Nanobody changes against an HscB homolog

A single histidine stands among the many acidic side chains of a mostly helical site on the co-chaperone protein HscB homolog from Motiliproteus. The binder is a nanobody with three binding loops, CDR1 to CDR3. Every structure and outcome here is a computed prediction, untested by experiment.

Target sequence: MAIEQNYFILFELPQQYQVDTALLSERYRALQKTLHPDRYAHKSEREQLQAVQASAHLNEALATLKSPLRRAAYLLSLKGVDTDVSHQTVSDGAFLMQQMMLREQLDDARHADDPFEALEELLEQLQGSEAELQQSLESQLQSDDPAVLSDALDNLRKLQFFDKLRHEIERVEDELDDL

Starting nanobody: EVQLVESGGGLVQPGGSLRLSCAASGRTARLQIMAWFRQAPGQEREFVAGISKWSVEPLYADSVRGRFTNSRDNSKNTLYLQMNSLRAEDTAVYYCAARRWSSSSDDFDPEDMDYWGQGTLVTVSS

In silico complex, binder last:
């Protein structure tokens, strides 16, 4: 197995945003079966270590391609875009304002007359914003134009924020169910 | 909580068509994934078709690709499975399943589903 291959080549998948995750999982299981420790029990310690390293590489490749946002970041990195969060600065004031307003809405929902209804409305609002960004991102990731890819990175960062907010909303819902 | 109720199963001849419905109620905006699974007698439950909020298009098992169409009516919180060109091997209990918003994966592993419907029987027979 060639560890240097990009993840799409490794799983014999088209290099694109949309991925057949059922096919990905099938190919992952087939590759992992060839690396199972039982097949290496009588081999050298070096060969056993190489199999463990290859298995870990497959796990990282699977985790990356199964996640739409990590997959998108990976696609950008293959096209030469720096996706390291530490190299990013705040660049969109309107989006920063939206972030602040959404977090305030989440805080307010805890104290609403019907907190679950308020959280549901917030989730529906996020869904509209996310759908628009996802559609743009899929189109942008087909391009090799650096300006288009820069816009794709901006959209990816917005989707990452919405994803984090959804997990926070789910956590708040779980806390309210425990009361 | 979320409740899923399937309907539309029945007896149909080979080559025929059926449309299954899954009505979702409760706190449904929290759902990331909705999917159809099926289980034939003596077999494990298998993925048929699914849709995720992260995907523009539904995913299909190879055995049904081109014959089945998965779609969602957001205004009614209802997932549909249009089954065309039905074959004897499509005979099974069909289940609707859903998963809450999770750590960004959009796979359709039955062990990760949070909610299941009761199932609706589809029989394809002469």
């Amino acid at each position: 197995m060639a560890i240097e291959q990009n993840y799409f080549i490794l799983f014999e998948l088209p290099q694109q945003y949309q991925v057949d995750t059922a096919l990905l999982s099938e190919r992952y299981r087939a590759l992992q079966k060839t690396l199972h420790p039982d097949r290496y029990a009588h081999k050298s310690e070096r060969e056993q270590l190489q199999a463990v390293q290859a298995s870990a590489h497959l796990n990282e490749a699977l985790a990356t391609l199964k996640s739409p946002l990590r997959r998108a970041a990976y696609l950008l990195s293959l096209k030469g875009v720096d996706t390291d969060v530490s190299h990013q600065t705040v660049s969109d004031g309107a989006f920063l304002m939206q972030q602040m307003m959404l977090r305030e809405q989440l805080d307010d929902a805890r104290h609403a007359d019907d907190p679950f209804e308020a959280l549901e409305e917030l989730l529906e609002q996020l869904q509209g914003s996310e759908a628009e960004l996802q559609q743009s991102l899929e189109s942008q990731l087909q391009s090799d134009d650096p300006a288009v890819l820069s816009d794709a990175l901006d959209n990816l960062r917005k989707l990452q924020f919405f994803d984090k907010l959804r997990h926070e909303i789910e956590r708040v819902e779980d806390e309210l169910d425990d009361l | 909580e979320v409740q899923l109720v399937e309907s539309g199963g029945g007896l149909v001849q080979p080559g025929g068509s059926l449309r299954l419905s899954c009505a979702a109620s409760g706190r449904t905006a929290r759902l990331q994934i909705m999917a159809w699974f099926r289980q034939a007698p003596g077999q494990e439950r298998e993925f048929v078709a699914g849709i995720s909020k992260w995907s523009v298009e539904p995913l299909y098992a190879d055995s049904v690709r081109g014959r089945f169409t998965n779609s969602r009516d957001n205004s009614k919180n209802t997932l549909y499975l249009q089954m065309n060109s039905l074959r004897a091997e499509d005979t099974a209990v069909y289940y609707c399943a859903a998963r809450r918003w999770s750590s960004s994966s959009d796979d359709f592993d039955p062990e990760d589903m949070d909610y299941w419907g009761q199932g609706t029987l589809v029989t394809v027979s002469s």

Numbering is sequential along each chain and follows no antibody scheme. Changes are always to the nanobody, and each mutant is made from and compared with the best design so far.

1. A29 in CDR1 rests against target E120 and L123, while S55 in CDR2 grazes target Q18. What do A29→V and S55→G do together? Result: The mutant is predicted to bind far more weakly and is dropped. No reliable pose emerges. Valine may crowd the target, or glycine may loosen CDR2.

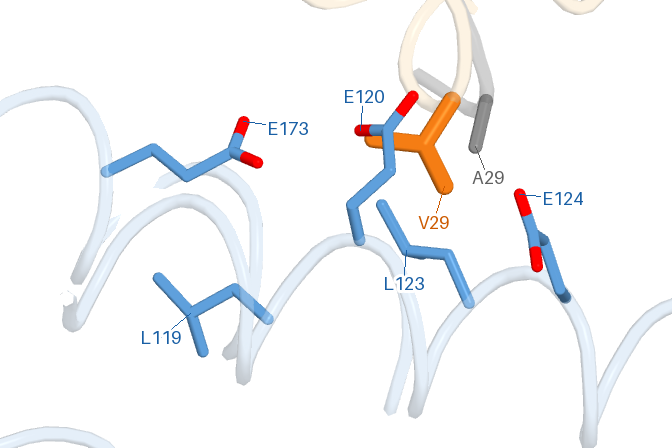
A29→V overlaid on the earlier pose near target E120 and L123, with the old side chain gray, the new one orange and target residues blue. In every panel, a dashed line is a polar contact in that particular model; only those that persist from model to model count as bonds in the text.

2. K53 in CDR2 hydrogen-bonds to the backbone-level contact at target Q134 and lies near the positively charged target R166. How does K53→W fare? Result: Predicted binding is far tighter, and the change is kept. Tryptophan lies against target E130 and Q134, probably replacing charge repulsion with a broad contact surface.

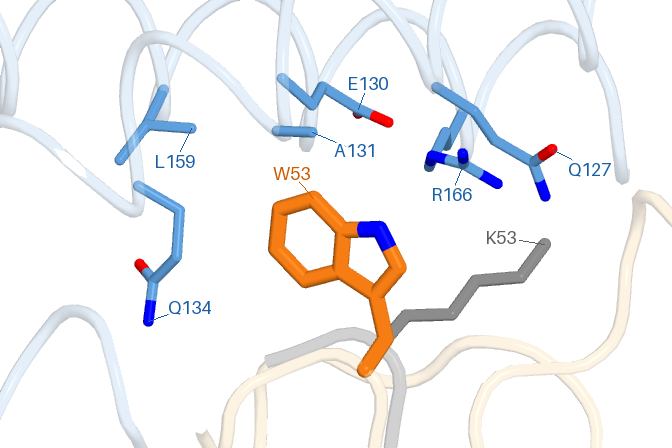
K53→W with target E130, Q134, L159 and R166.

3. In CDR3, S104 brushes target K66 and S67, while D106 forms a backbone hydrogen bond with K66 and sits against target P68. What follows from S104→Y with D106→V? Result: The pair is expected to hurt badly and is discarded. Tyrosine reaches target P68, L69, E130 and D163, but valine gives up the aspartate's contacts, and nanobody W53 leaves E130 and Q134. The large ring may displace W53, though either change could be responsible.

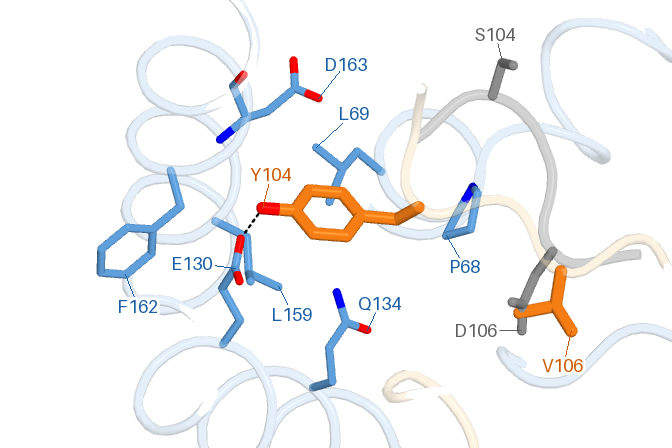
S104→Y and D106→V, the old binder overlaid on the new pose, with target P68, L69, E130 and D163.

4. S55 now hydrogen-bonds to target Q18. How does S55→V compare? Result: This mutant is predicted to bind worse, so serine stays. Valine touches Q18 but has no hydroxyl to bond with it, and neighboring W54 loses its own backbone hydrogen bond to Q18. A small polar group seems to suit this spot.

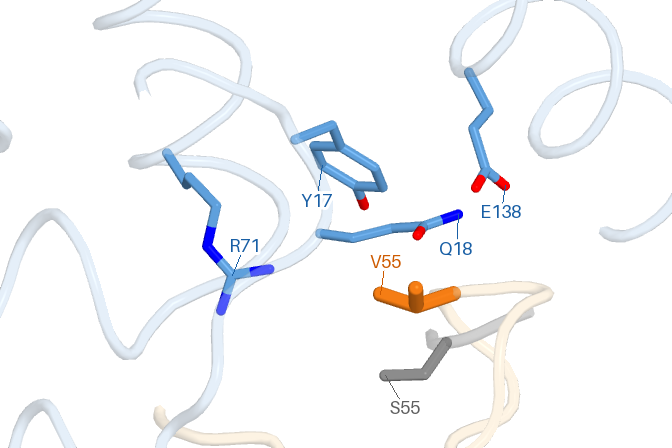
S55→V with target Y17, Q18 and E138.

5. R27 in CDR1 leans on target F116 and forms a salt bridge with target D177, and S55 bonds to target Q18. What about R27→Y with S55→G? Result: Much weaker binding is predicted, and neither change is kept. Tyrosine meets target L119, E120, L123 and E173, but the salt bridge goes, as do backbone hydrogen bonds from nanobody T28 and A29 to E120. Glycine hardly reaches Q18. Lost polar anchors in both loops may outweigh the new packing.

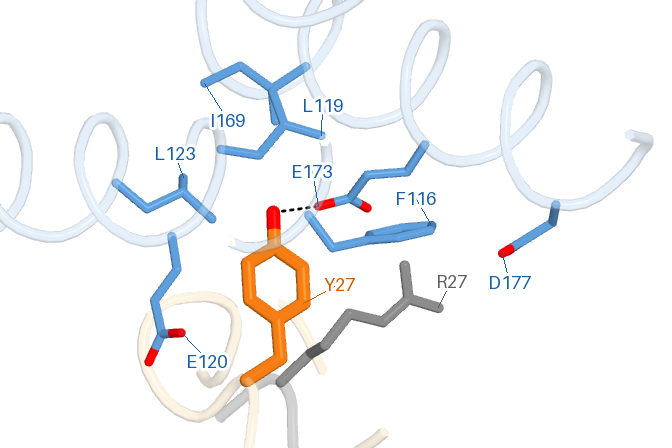
R27→Y with target F116, L123, E173 and D177.

6. In CDR3, S105 lightly touches target K66 and S67, and F108 grazes target T21. What is the effect of S105→G and F108→I? Result: They are expected to hurt and are set aside. Glycine stays peripheral and isoleucine makes no lasting contact, while nanobody S103 loses hydrogen bonds to target S67 and D163. The original residues may help shape the loop.

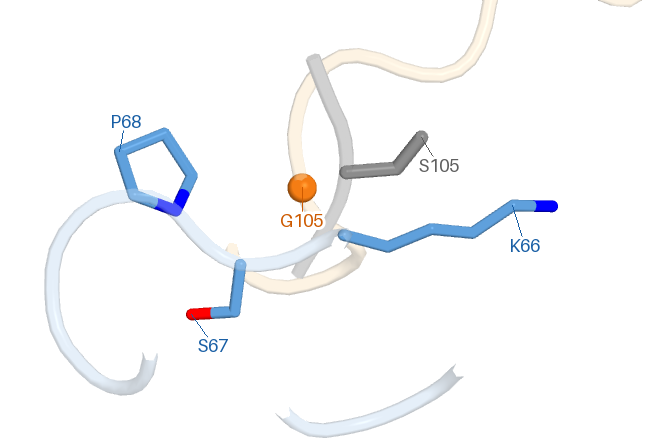
S105→G with target K66, S67 and P68.

7. G26 in CDR1 makes only glancing contact with target E120. What does G26→I do? Result: The mutant is predicted to bind more weakly, so glycine stays. Isoleucine finds no steady partner, the pose shifts, and nanobody R27 leaves target F116 and D177. Glycine may permit a backbone shape that a branched residue resists.

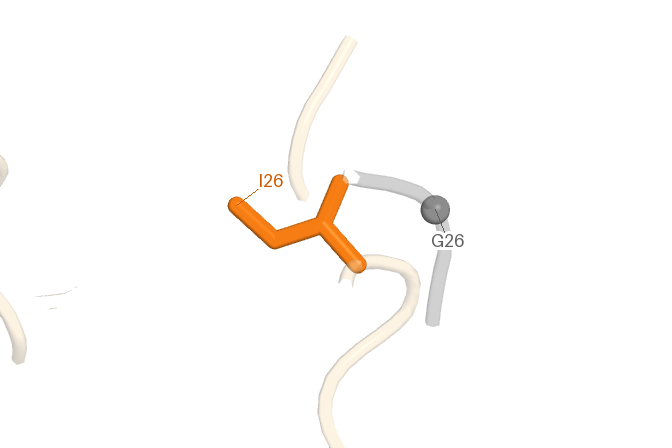
G26→I, with no target residue close enough to draw.

8. A29 sits against target E120 and L123, with backbone hydrogen bonds to E120 and Q127. S103 in CDR3 bonds to target S67 and D163. How do A29→G and S103→K fare? Result: Predicted binding is better, and both are carried forward. Glycine makes backbone hydrogen bonds with target E120 and R166, while lysine only skims target H167. Nanobody R27 and R30 gain salt bridges to target E173 and E170, respectively. CDR1 may settle more favorably, or the added positive charge may suit the acidic surface.

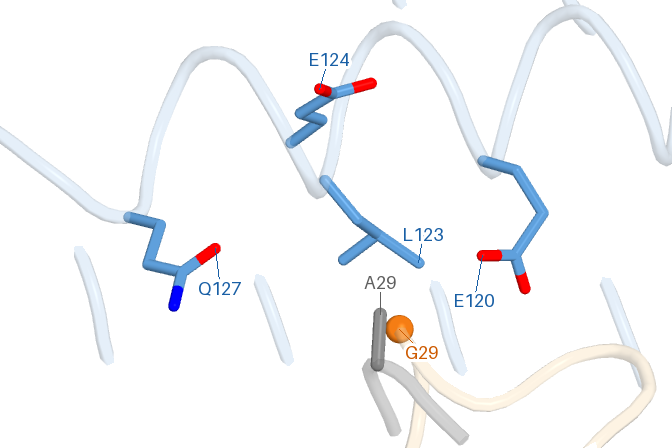
A29→G with target E120, L123 and Q127.

9. E57 in CDR2 grazes target Q18, and S104 hydrogen-bonds to target S67, D163 and H167. What comes of E57→R with S104→T? Result: The pair is expected to help and joins the best design so far. Arginine lies along Q18, makes a backbone hydrogen bond there and forms a salt bridge with target E138. Threonine keeps the D163 and H167 bonds and nestles against target P68 and L69. Both the charge reversal and the extra methyl group plausibly contribute.

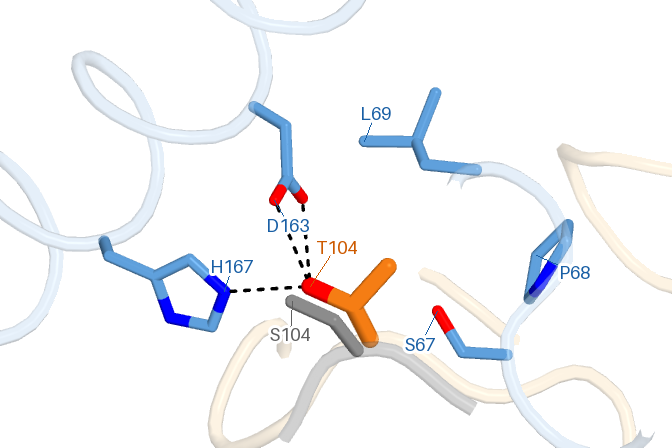
S104→T with target P68, L69, D163 and H167.

10. D107 in CDR3 contacts target T21 and forms a salt bridge with target K66. How does D107→W compare? Result: Far worse binding is predicted, and aspartate stays. Tryptophan spreads over target T21, L24, S25, L62 and K66, but the salt bridge disappears, along with two made by nanobody R27 and R30. Charge pairing apparently matters more here than extra surface.

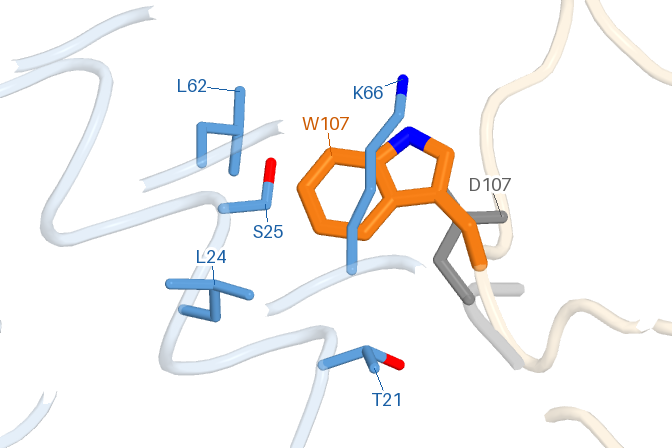
D107→W with target T21, L24, L62 and K66.

11. R30 in CDR1 forms salt bridges with target E170, E173 and D174. T104 touches target P68 and L69 and bonds to target D163 and H167. What happens with R30→S and T104→S? Result: The mutant is predicted to bind more weakly and is left behind. S30 cannot pair with the acidic cluster, and S104 bonds to target S67 and H167 but loses the threonine's packing. Either loss could explain the outcome.

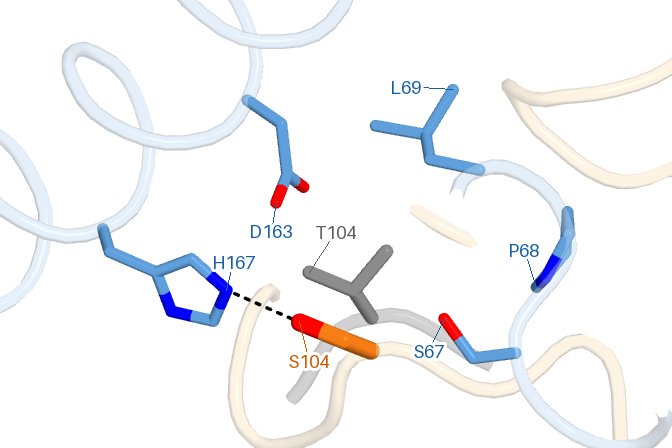
T104→S with target S67, P68, L69, D163 and H167.

12. L59 in CDR2 rests on target D20, and S105 brushes target K66 and P68. What do L59→Y and S105→N bring? Result: They are expected to hurt, so neither is adopted. Tyrosine contacts target Q18 instead of D20, asparagine leans on K66, and nanobody D107 loses touch with target T21. These modest exchanges do not clearly explain the result.

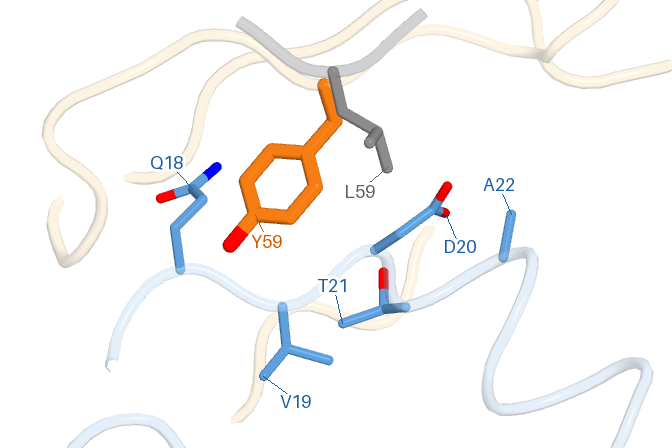
L59→Y with target Q18, D20 and T21.

13. W53 lies against target E130, Q134 and L159, while T104 contacts target P68, L69, D163 and H167. How do W53→Y and T104→G fare? Result: Predicted binding is much weaker, and both are discarded. Tyrosine bonds to E130 and touches target R166 but no longer covers Q134 or L159. Glycine makes only a backbone hydrogen bond with target S67. The smaller residues probably leave this region underfilled.

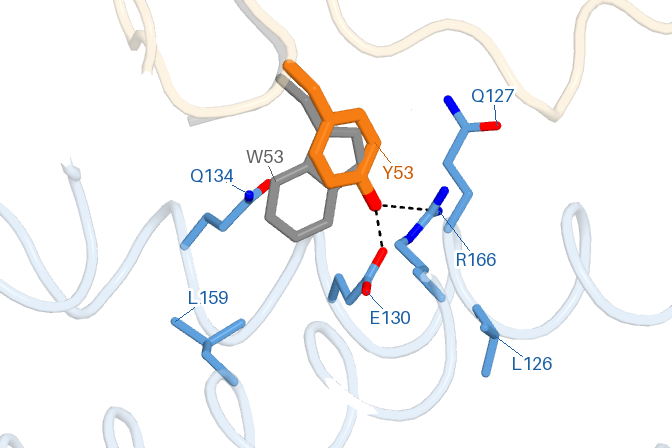
W53→Y with target E130, Q134, L159 and R166.

14. S102 in CDR3 just reaches target H167. What does S102→Q do? Result: Predicted binding is about the same, and serine is retained. Glutamine only skims target H167 and E170, suggesting that this side chain contributes little.

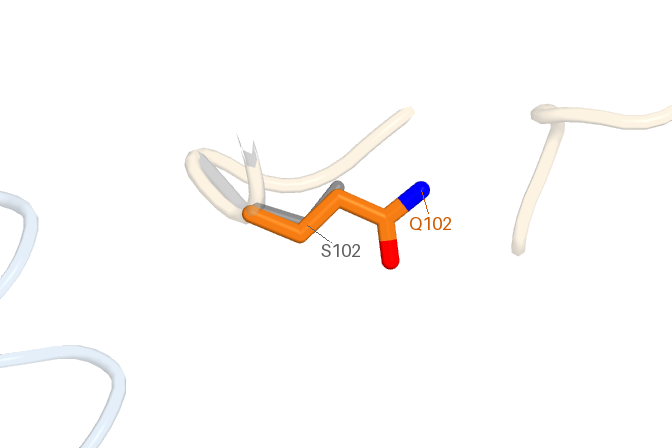
S102→Q, with no target residue close enough to draw.

15. W53 covers target E130, Q134 and L159. Its neighbor W54 sits on target P68, L69 and D163, with a backbone hydrogen bond to target Y17. What about W53→L with W54→L? Result: The mutant is predicted to bind far worse and is dropped. It has no dependable pose. Leucines remain hydrophobic but probably cannot fill the space of two broad rings.

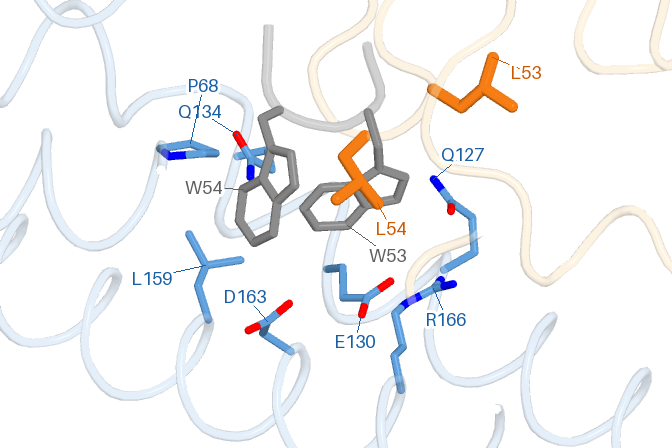
W53→L and W54→L overlaid on the earlier pose, with target P68, E130, Q134, L159 and D163.

16. W101 in CDR3 lies across target R166, H167 and E170 and hydrogen-bonds to target D163 and H167. What is the effect of W101→P? Result: It is expected to hurt severely, so tryptophan stays. The mutant cannot be placed on the target with confidence. Proline removes the large ring and restricts the backbone, and either could disrupt the interface.

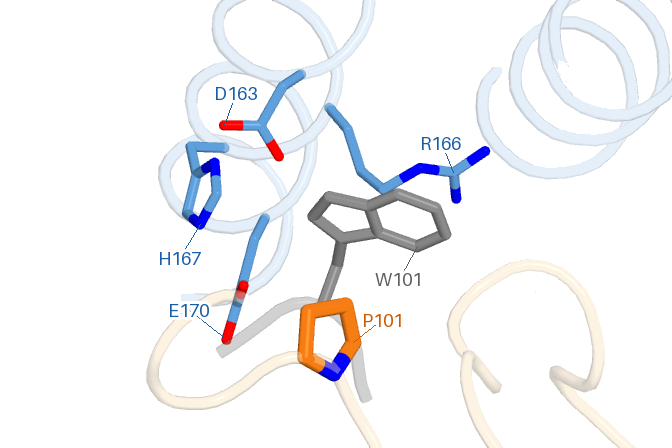
W101→P with target D163, R166, H167 and E170.

The best design overall is mutant 9, carrying A29→G, K53→W, E57→R, S103→K and S104→T. It is predicted to bind far more tightly than the starting nanobody, with a confidently modelled interface.

Final nanobody: EVQLVESGGGLVQPGGSLRLSCAASGRTGRLQIMAWFRQAPGQEREFVAGISWWSVRPLYADSVRGRFTNSRDNSKNTLYLQMNSLRAEDTAVYYCAARRWSKTSDDFDPEDMDYWGQGTLVTVSS

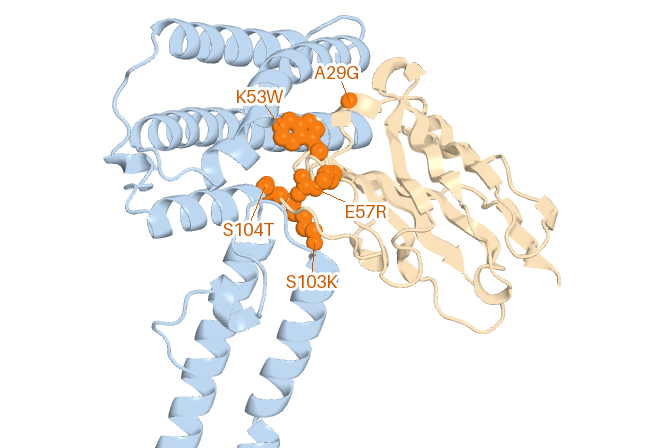
The final complex, with the target pale blue, the nanobody pale orange and side chains that differ from the start as orange spheres.

Against this target, the predictions favor broad aromatic rings at the center of the interface. Nanobody W53 covers target E130, Q134 and L159, W54 covers P68 and L69, and W101 lies across R166 and H167. Beside them, threonine at nanobody position 104 combines compact packing with hydrogen bonds to target D163 and H167.

Around that core, they favor complementary charges. Nanobody R27, R30 and the unvaried R100 face the target's acidic E170, E173, D174 and D177, while R57 pairs with target E138. Nanobody D106 and D107 meet target R71 and K66. Small residues appear to suit nanobody positions 26, 29 and 55, with serine preferred at 55.

The predictions argue against positive charge at nanobody position 53, trading salt bridges for bulk, shrinking the tryptophans, and branched hydrophobic residues at 26 or 55. Support is firmest for G26, W53, S55, W101 and D107, where single changes isolate the effect; the other preferences rest on paired changes or modelled contacts.